The target is a flagellar protein from Paenibacillaceae.

Target sequence: MNYPMCQLCGQSTSPIKNGACETCIEEYDTIRNYIEQHPSANMMEISYATKISIKRINQFVDKGKFILVQKEE

Starting antibody Fv, numbered sequentially along each chain: VH: DVQLVESGGGLVQPGGSRKLSCSASGFTISDESMHWVRQAPEKGLEWVAYIYSFGSSTYYADTVKGRFTISRDDPKNTLFLQMTSLRSEDTAMYYCVRENFIGFAWVMEFWGQGTTLTVSS VL: DIVMTQATSSVPVTPGESVSISCRSSKSLLNNLGYTGLYWFLQRPGQSPQLLIYRASDRASGVPDRFSGSGSGTAFTLTISRLEAEDVGVYYCMQDLQAPKTFGAGTKLELK

The two are predicted to dock like this:
């Protein structure tokens, strides 16, 4: 069974909703929800509170680049 | 098809209580973040409450905090807004709203037709 | 709370013309992660609000390309080119940068 590639993690092992797998959507939504409640939070505060690495958070910030990277390949 | 049908409005006296319902079809309500948004007569829209899809976190506008409780009954696929200590300024059309994940954004895309609450003595 | 201001309450319009609707926020809507939390909705007479634009400039599914959003920071514009009769109604801007989510008071487009 091949699913479309997740634009956030690059895996094709899970169903995709609007370009991303459920796990990636959950992490992205967790980050979004925290920022809405703490609009002045920096990357370190977000990472500590959500248990999501700074590297991972930066990937979510740069999500448009993943779409562009796929087109350029 | 995603459908949201609100019910439970009507006339209530100040200080009273009312529970609004939103029956969802075409999706599993526990998988989605849900909102209540209200619109007073001849006034604009006001966000009221939010329940987070991947947990049970709830958030409220200051104007309703402590008086309103958003909740859901997953077996019944139904969202609720329990309202207490109602005031005349709570008079409004109440909309149930589902977020959708589009283009890496959560957007308030699916709206019910609304149910009217009137708080009057 | 972030205050959203739509200074114009009503605009008389004629089909075929281009119309712009302004929205201002009391605070920049760009967050530390580059997200601009600005949305546009249309509420046609007797209907629920319909999403038109998210992230200030991205059109929602099924929204014609005559609708375009622009702006950044605290000043935003919705432009409707080649306006059609079905475009009448009340246009609301909304911010979701921070809680509570807040709406502008609306700008009504009416046929002349």
């Amino acid at each position: 069974m091949n699913y479309p590639m997740c634009q956030l993690c690059g895996q094709s092992t899970s169903p995709i909703k609007n370009g991303a797998c459920e796990t990636c959507i959950e992490e992205y939504d967790t980050i979004r929800n925290y920022i809405e409640q703490h609009p002045s939070a920096n990357m370190m505060e977000i990472s500590y509170a959500t248990k999501i690495s700074i590297k991972r958070i930066n990937q979510f910030v740069d999500k448009g680049k993943f779409i562009l990277v796929q087109k350029e390949e | 098809d995603v459908q949201l049908v609100e019910s439970g409005g009507g006339l209530v006296q100040p200080g009273g209580s009312r529970k609004l319902s939103c029956s969802a079809s075409g999706f599993t309500i526990s998988d989605e973040s849900m909102h209540w948004v209200r619109q007073a007569p001849e006034k604009g829209l006001e966000w009221v409450a939010y329940i987070y899809s991947f947990g049970s976190s709830t958030y409220y506008a200051d104007t309703v905090k402590g008086r309103f409780t958003i909740s859901r009954d997953d077996p019944k696929n139904t969202l609720f807004l329990q309202m207490t200590s109602l005031r005349s300024e709570d008079t409004a059309m109440y909309y149930c709203v589902r977020e959708n994940f589009i283009g890496f954004a959560w957007v308030m895309e699916f709206w019910g037709q609304g149910t009217t609450l009137t708080v009057s003595s | 709370d972030i205050v959203m201001t739509q200074a114009t309450s009503s605009v008389p319009v004629t089909p075929g013309e281009s119309v712009s609707i302004s929205c201002r926020s009391s605070k920049s809507l760009l967050n530390n992660l580059g997200y601009t939390g600005l949305y546009w909705f249309l509420q046609r007479p007797g209907q629920s609000p319909q999403l038109l634009i998210y992230r200030a400039s991205d059109r929602a599914s099924g929204v014609p390309d005559r609708f375009s959003g622009s702006g950044s920071g605290t000043a935003f514009t919705l432009t409707i080119s080649r306006l059609e009769a079905e475009d009448v109604g009340v246009y609301y801007c909304m911010q979701d940068l921070q809680a509570p989510k807040t709406f502008g008071a609306g700008t009504k487009l009416e046929l002349k």

All structures here are computed, and every verdict on binding comes from a predicted score rather than a measurement.

## Round 1

The first mutations are heavy-chain N100E + W106F and light-chain D96S. N100 grazes target K17, W106 lies against target I25, Y28, D29 and R32, and D96 sits near the like-charged target E36.

The set is predicted to improve binding and becomes the working design. E100 forms a salt bridge with K17, F106 keeps the tryptophan's partners, and S96 hydrogen-bonds to E36. Better charge matching probably contributes.

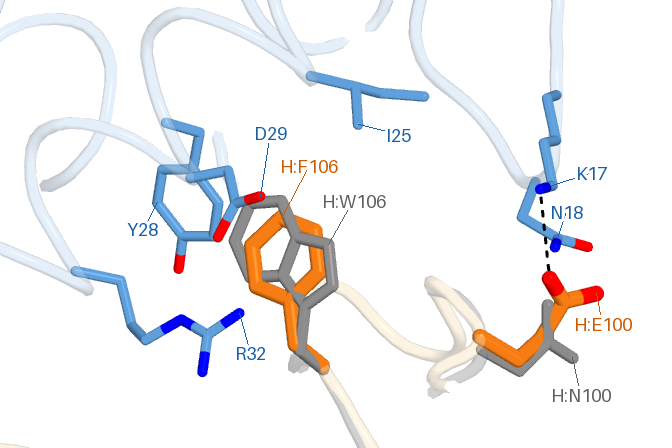
Heavy-chain W106F + N100E near target K17, I25, Y28 and R32, with old side chains gray, new ones orange and target residues blue. Dashes in these pictures mark polar contacts in a single prediction; the description keeps to bonds found in a majority of the models.

## Round 2

Heavy-chain Y52Q + R98Y + F101Y replaces a tyrosine touching target N33, an arginine near target K17, and a phenylalanine against target I25 and Y28.

The variant is inferior by the score and is dropped. Q52 still meets N33, but Y98 finds no partner and Y101 trades Y28 for K17 and N18. The heavy-chain E100 salt bridge disappears, perhaps offsetting any relief of repulsion.

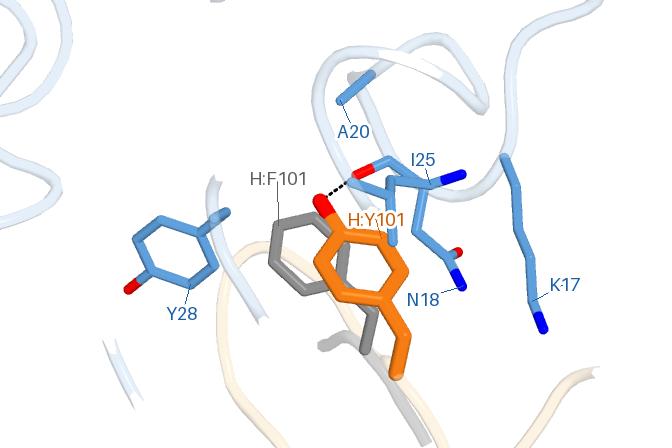
Heavy-chain F101Y with target K17, N18, I25 and Y28.

## Round 3

Heavy-chain Y52L + E99N + F104L accompanies light-chain T36V. Y52 touches target N33, E99 pairs with target R32, F104 contacts target Q7, L8, G19 and Y28, and T36 has no steady partner.

These mutations are expected to hurt and are discarded. The antibody docks differently, with L52 at target E36 and L104 at target I35 and V61. Losing two rings and a salt bridge may undermine the earlier pose.

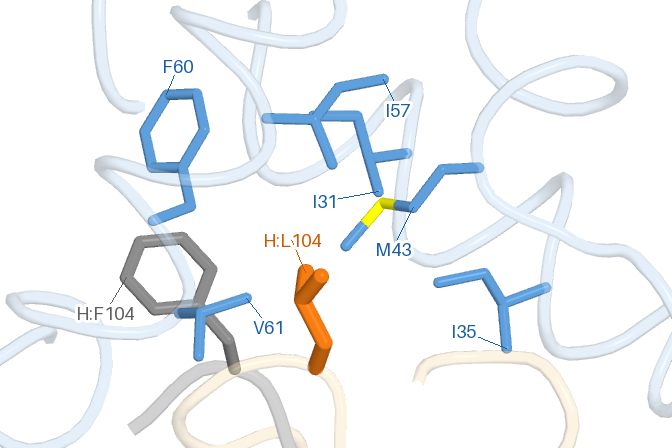
Heavy-chain F104L near target I35 and V61, with the old binder laid onto the new pose.

## Round 4

In heavy-chain Y50S + Y59I with light-chain N31E, the tyrosines being replaced hydrogen-bond to target R32 and N33 respectively, while N31 brushes target I35.

The score is about level, so the working design stays. Both bonds vanish, I59 retains contact with target Q37, and E31 skims target I67 and L68. New bonds from heavy-chain Y52 and S53 to target E36 and D29 may compensate.

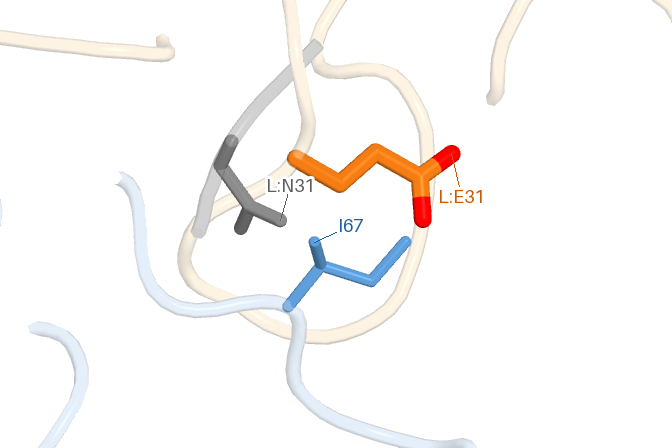
Light-chain N31E near target I67, with the old binder laid onto the new pose.

## Round 5

Heavy-chain F101Y joins light-chain G34E + R55Q. F101 rests on target I25 and Y28, G34 grazes target I67 and L68, and R55 makes no lasting contact.

Predicted binding hardly changes, and nothing is kept. Y101 hydrogen-bonds to target Q7 and E34 pairs with target K65, but heavy-chain E100 exchanges its salt bridge for a hydrogen bond to target N18. Gains and losses seem to cancel.

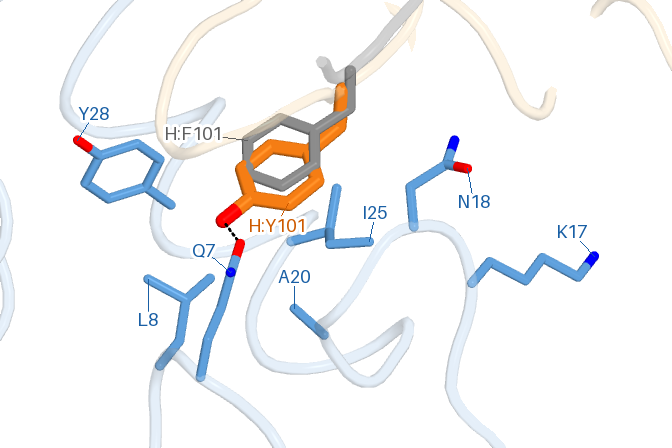
Heavy-chain F101Y with target Q7, N18, I25 and Y28.

## Round 6

Light-chain N32I replaces an asparagine that hydrogen-bonds to the backbone of target P39 and A41.

The mutant is more likely to bind, by the model, and is carried forward. I32 nestles among target I35, M43 and I46. Covering these nonpolar side chains is apparently worth more than the two backbone bonds, for which water can compete.

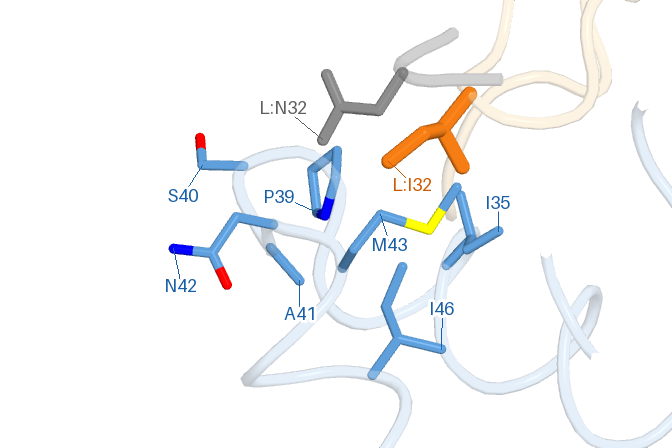
Light-chain N32I beside target I35, A41, M43 and I46.

## Round 7

Heavy-chain Y59W + F101I + F104Y comes with light-chain I32T. On the target, Y59 touches N33 and Q37, F101 touches I25 and Y28, F104 touches Q7, L8 and I67, and I32 covers the M43 patch.

The combination is predicted to impair binding severely and is rejected. No reliable pose emerges, so contacts cannot identify the cause, though threonine would partly undo the preceding gain in nonpolar surface.

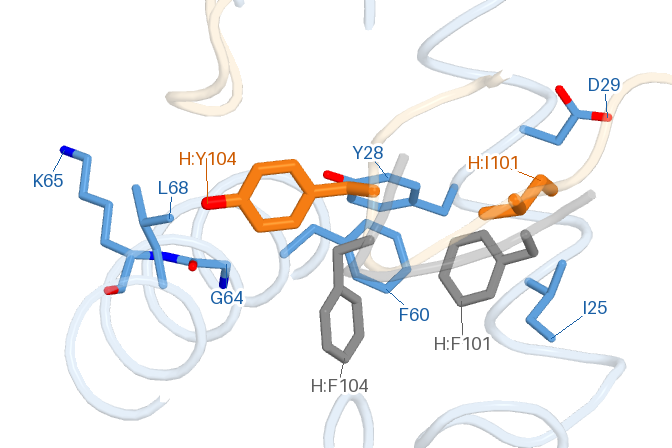
Heavy-chain F104Y + F101I near target I25, Y28 and F60, with the variant laid onto the earlier design's pose.

## Round 8

Next come heavy-chain F54H + F101I + F106W and light-chain L33W. F54 contacts target E26, F101 and F106 share target I25 and Y28, and L33 meets target Y28, I31 and I35.

By the score the result is inferior, and it is set aside. The pose shifts: I101 loses Y28, W106 loses I25, and W33 reaches target V61 and F66. The larger rings may fit poorly here, despite new hydrogen bonds.

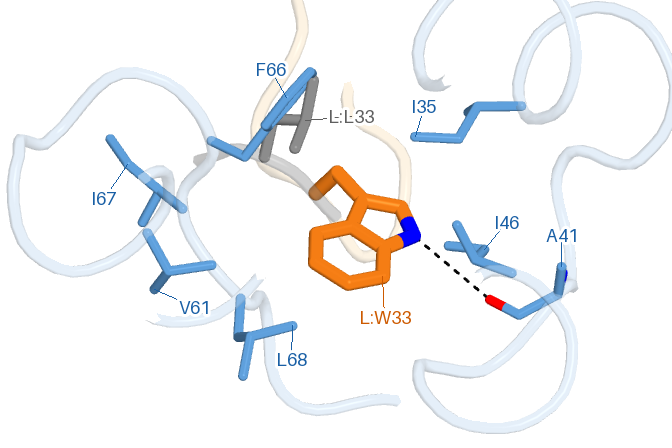
Light-chain L33W with target I35, V61, F66 and I67.

## Round 9

Heavy-chain Y50N + Y52L + F104I is combined with light-chain Y35E. Y50 and Y52 hydrogen-bond to target R32 and T30 respectively, F104 contacts target Q7, L8 and I67, and Y35 brushes target Y28 and R32.

The model finds this variant less likely to bind, and the working design stands. E35 bonds to Y28, but both tyrosine bonds go and I104 only skims the target. The smaller side chains probably cannot span the same surface.

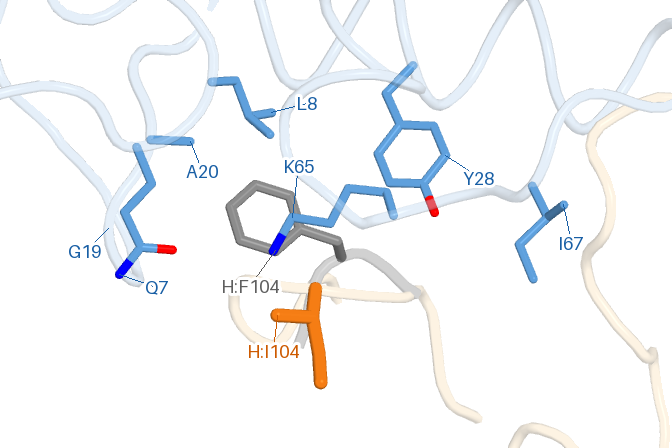
Heavy-chain F104I with target Q7, L8, Y28 and K65.

## Round 10

Heavy-chain E99L with light-chain I32L + R55S alters the salt-bridge partner of target R32, the isoleucine on target I35, M43 and I46, and an arginine without steady contacts.

The changes are expected to hurt greatly and are abandoned. L99 has no partner, L32 retains only I35, and heavy-chain E100 loses target K17. Charge pairing and side-chain shape may both matter, since leucine is about as hydrophobic as isoleucine.

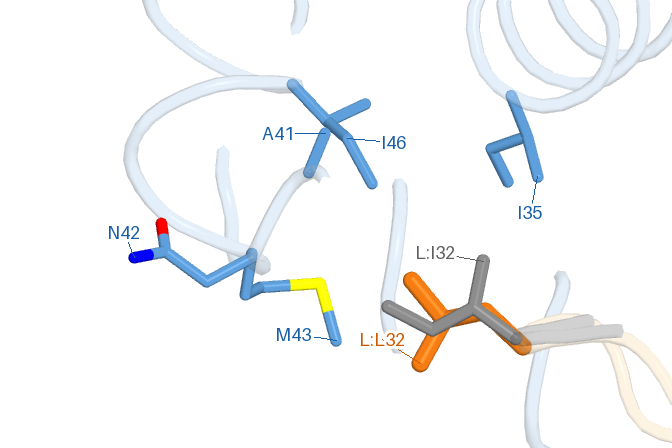
Light-chain I32L with target I35, M43 and I46.

## Round 11

The mutations are heavy-chain E32H + S53K and light-chain Y35N + L97F. E32 pairs with target K17 and S53 bonds to target D29. Y35 grazes target Y28 and R32, and L97 grazes target I35 and E36.

This variant is superior by the score and becomes the working design. N35 hydrogen-bonds to Y28, F97 lies against target P39, and heavy-chain F104 gains target K63 and G64. Together these plausibly outweigh the two polar contacts surrendered.

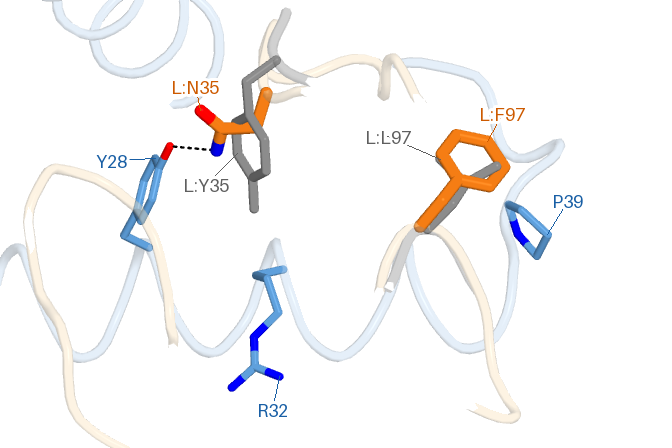
Light-chain L97F + Y35N with target Y28, R32 and P39.

## Round 12

Heavy-chain F54Q + F101Y goes with light-chain G34T + D58S. On the target, F54 covers E26 and D29, F101 meets I25 and Y28, G34 brushes L68, and D58 pairs with K71.

The set is predicted to impair binding and is not retained. In a shifted pose, Q54 makes only glancing contact, Y101 leaves Y28, and the K71 salt bridge is gone. Any of these losses could contribute.

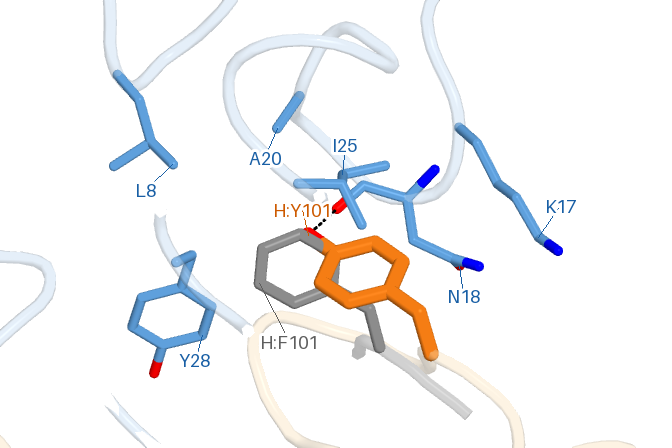
Heavy-chain F101Y with target K17, N18, I25 and Y28.

## Round 13

Heavy-chain Y52L + Y59Q + F101T and light-chain I32S replace residues that touch target T30, Q37, Y28 and M43 respectively, among others.

By the model, the variant is far less likely to bind, and it is discarded. It has no dependable pose to inspect. Removing three rings and the isoleucine probably strips away too much packing.

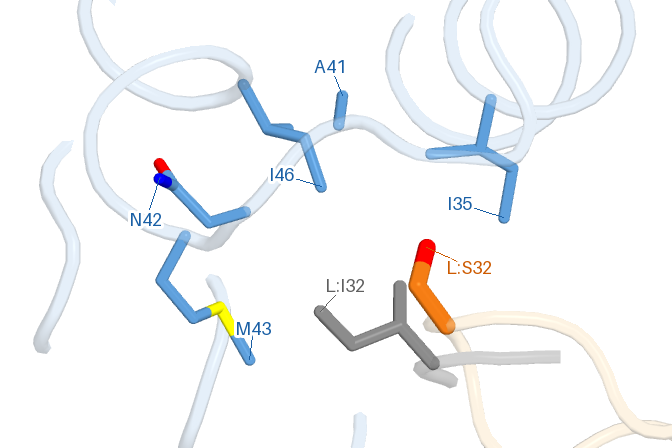
Light-chain I32S near target I35, M43 and I46, with the variant laid onto the earlier design's pose.

## Round 14

Heavy-chain G103N + E109D changes two residues without steady target contacts, while light-chain A99S changes one whose backbone bonds to that of target E36.

The score scarcely moves, and the working design remains. N103 and D109 find no partners, and S99 keeps the backbone bond, which needs no particular side chain.

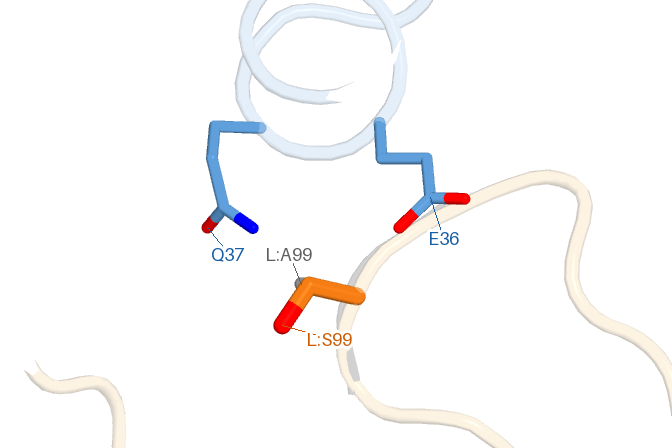
Light-chain A99S beside target E36 and Q37.

## Round 15

Heavy-chain Y59H is tried with light-chain N31Y + S96H + Q98R. Y59 contacts target N33 and Q37, N31 touches target I35, S96 bonds to target E36, and Q98 meets target P39.

This set is expected to hurt badly and is dropped. The pose shifts, H59 loses N33, Y31 leaves I35, and H96 forfeits the E36 bond. Heavy-chain F104 also loses target K63, G64 and I67. The bulkier light-chain residues may be displacing the antibody.

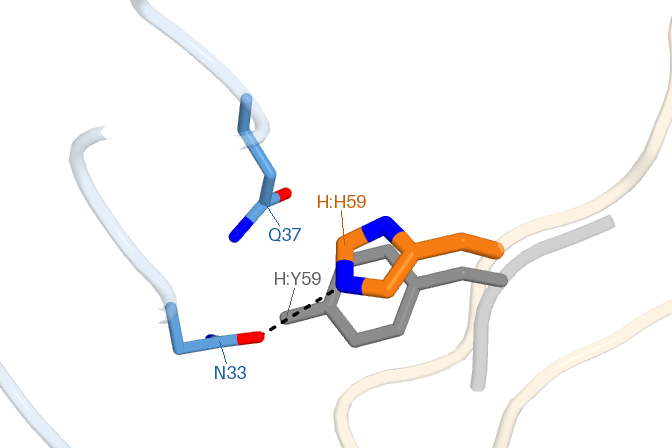
Heavy-chain Y59H with target N33 and Q37.

## Round 16

Heavy-chain S57L joins light-chain G37A + A60F + A99S. Only A99 has a steady contact, its backbone bond to target E36.

The combination is predicted to improve binding and is adopted. S99 adds a hydrogen bond to target Q37, while the other three make no steady contact. Since A99S also appeared in the neutral round 14, indirect effects on loop shape may be involved, but the contacts leave this unresolved.

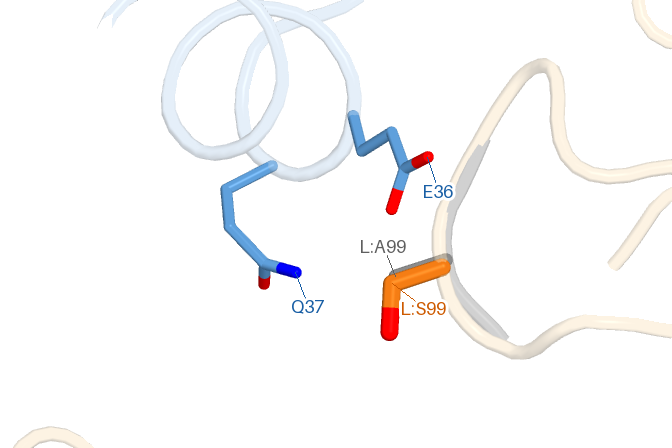
Light-chain A99S beside target E36 and Q37.

## Round 17

Heavy-chain E99D + F101Y accompanies light-chain I32F + R55K. E99 pairs with target R32 near D29, F101 contacts target L8, A20, I25 and Y28, I32 covers the target's M43 patch, and R55 now reaches target G64 and L68.

Predicted binding is essentially unchanged, so the working design holds. D99 preserves the salt bridge, Y101 bonds to target Q7, and F32 extends to target I57 and V61. K55 loses the arginine's contacts, possibly cancelling these gains.

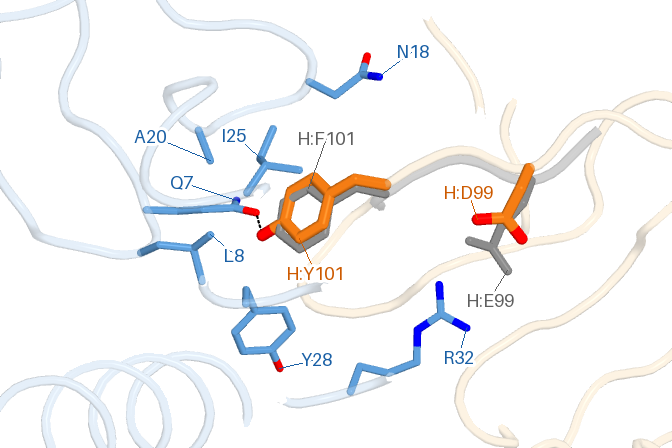
Heavy-chain F101Y + E99D with target Q7, I25, Y28 and R32.

## What the target favors

The best design combines rounds 1, 6, 11 and 16. It is far superior to the start by the score and has a confidently predicted interface.

Final sequence: VH: DVQLVESGGGLVQPGGSRKLSCSASGFTISDHSMHWVRQAPEKGLEWVAYIYKFGSLTYYADTVKGRFTISRDDPKNTLFLQMTSLRSEDTAMYYCVREEFIGFAFVMEFWGQGTTLTVSS VL: DIVMTQATSSVPVTPGESVSISCRSSKSLLNILGNTALYWFLQRPGQSPQLLIYRASDRFSGVPDRFSGSGSGTAFTLTISRLEAEDVGVYYCMQSFQSPKTFGAGTKLELK

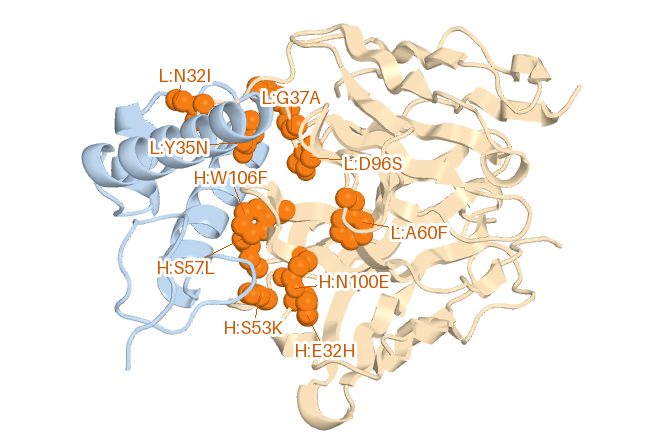
The final complex, with the target pale blue, the binder pale orange and side chains that differ from the start as orange spheres.

The predictions favor heavy-chain phenylalanines at 101, 104 and 106 around target Y28, and light-chain I32 on target I35, M43 and I46. That isoleucine is the only gain isolated by a single mutation. Heavy-chain Y52 and F54 cover the target helix from E22 to T30.

Among polar contacts, the model favors an acid at heavy-chain 99 facing target R32, light-chain S96 and K101 facing target E36, and light-chain N35 bonding to target Y28.

The predictions argue against replacing heavy-chain Y52 or F104, removing the charge at heavy-chain 99, or putting a small polar residue or leucine at light-chain 32, although all were tested alongside other mutations. At heavy-chain 101, nonaromatic residues appear only in inferior variants, and no set containing tyrosine improves the score.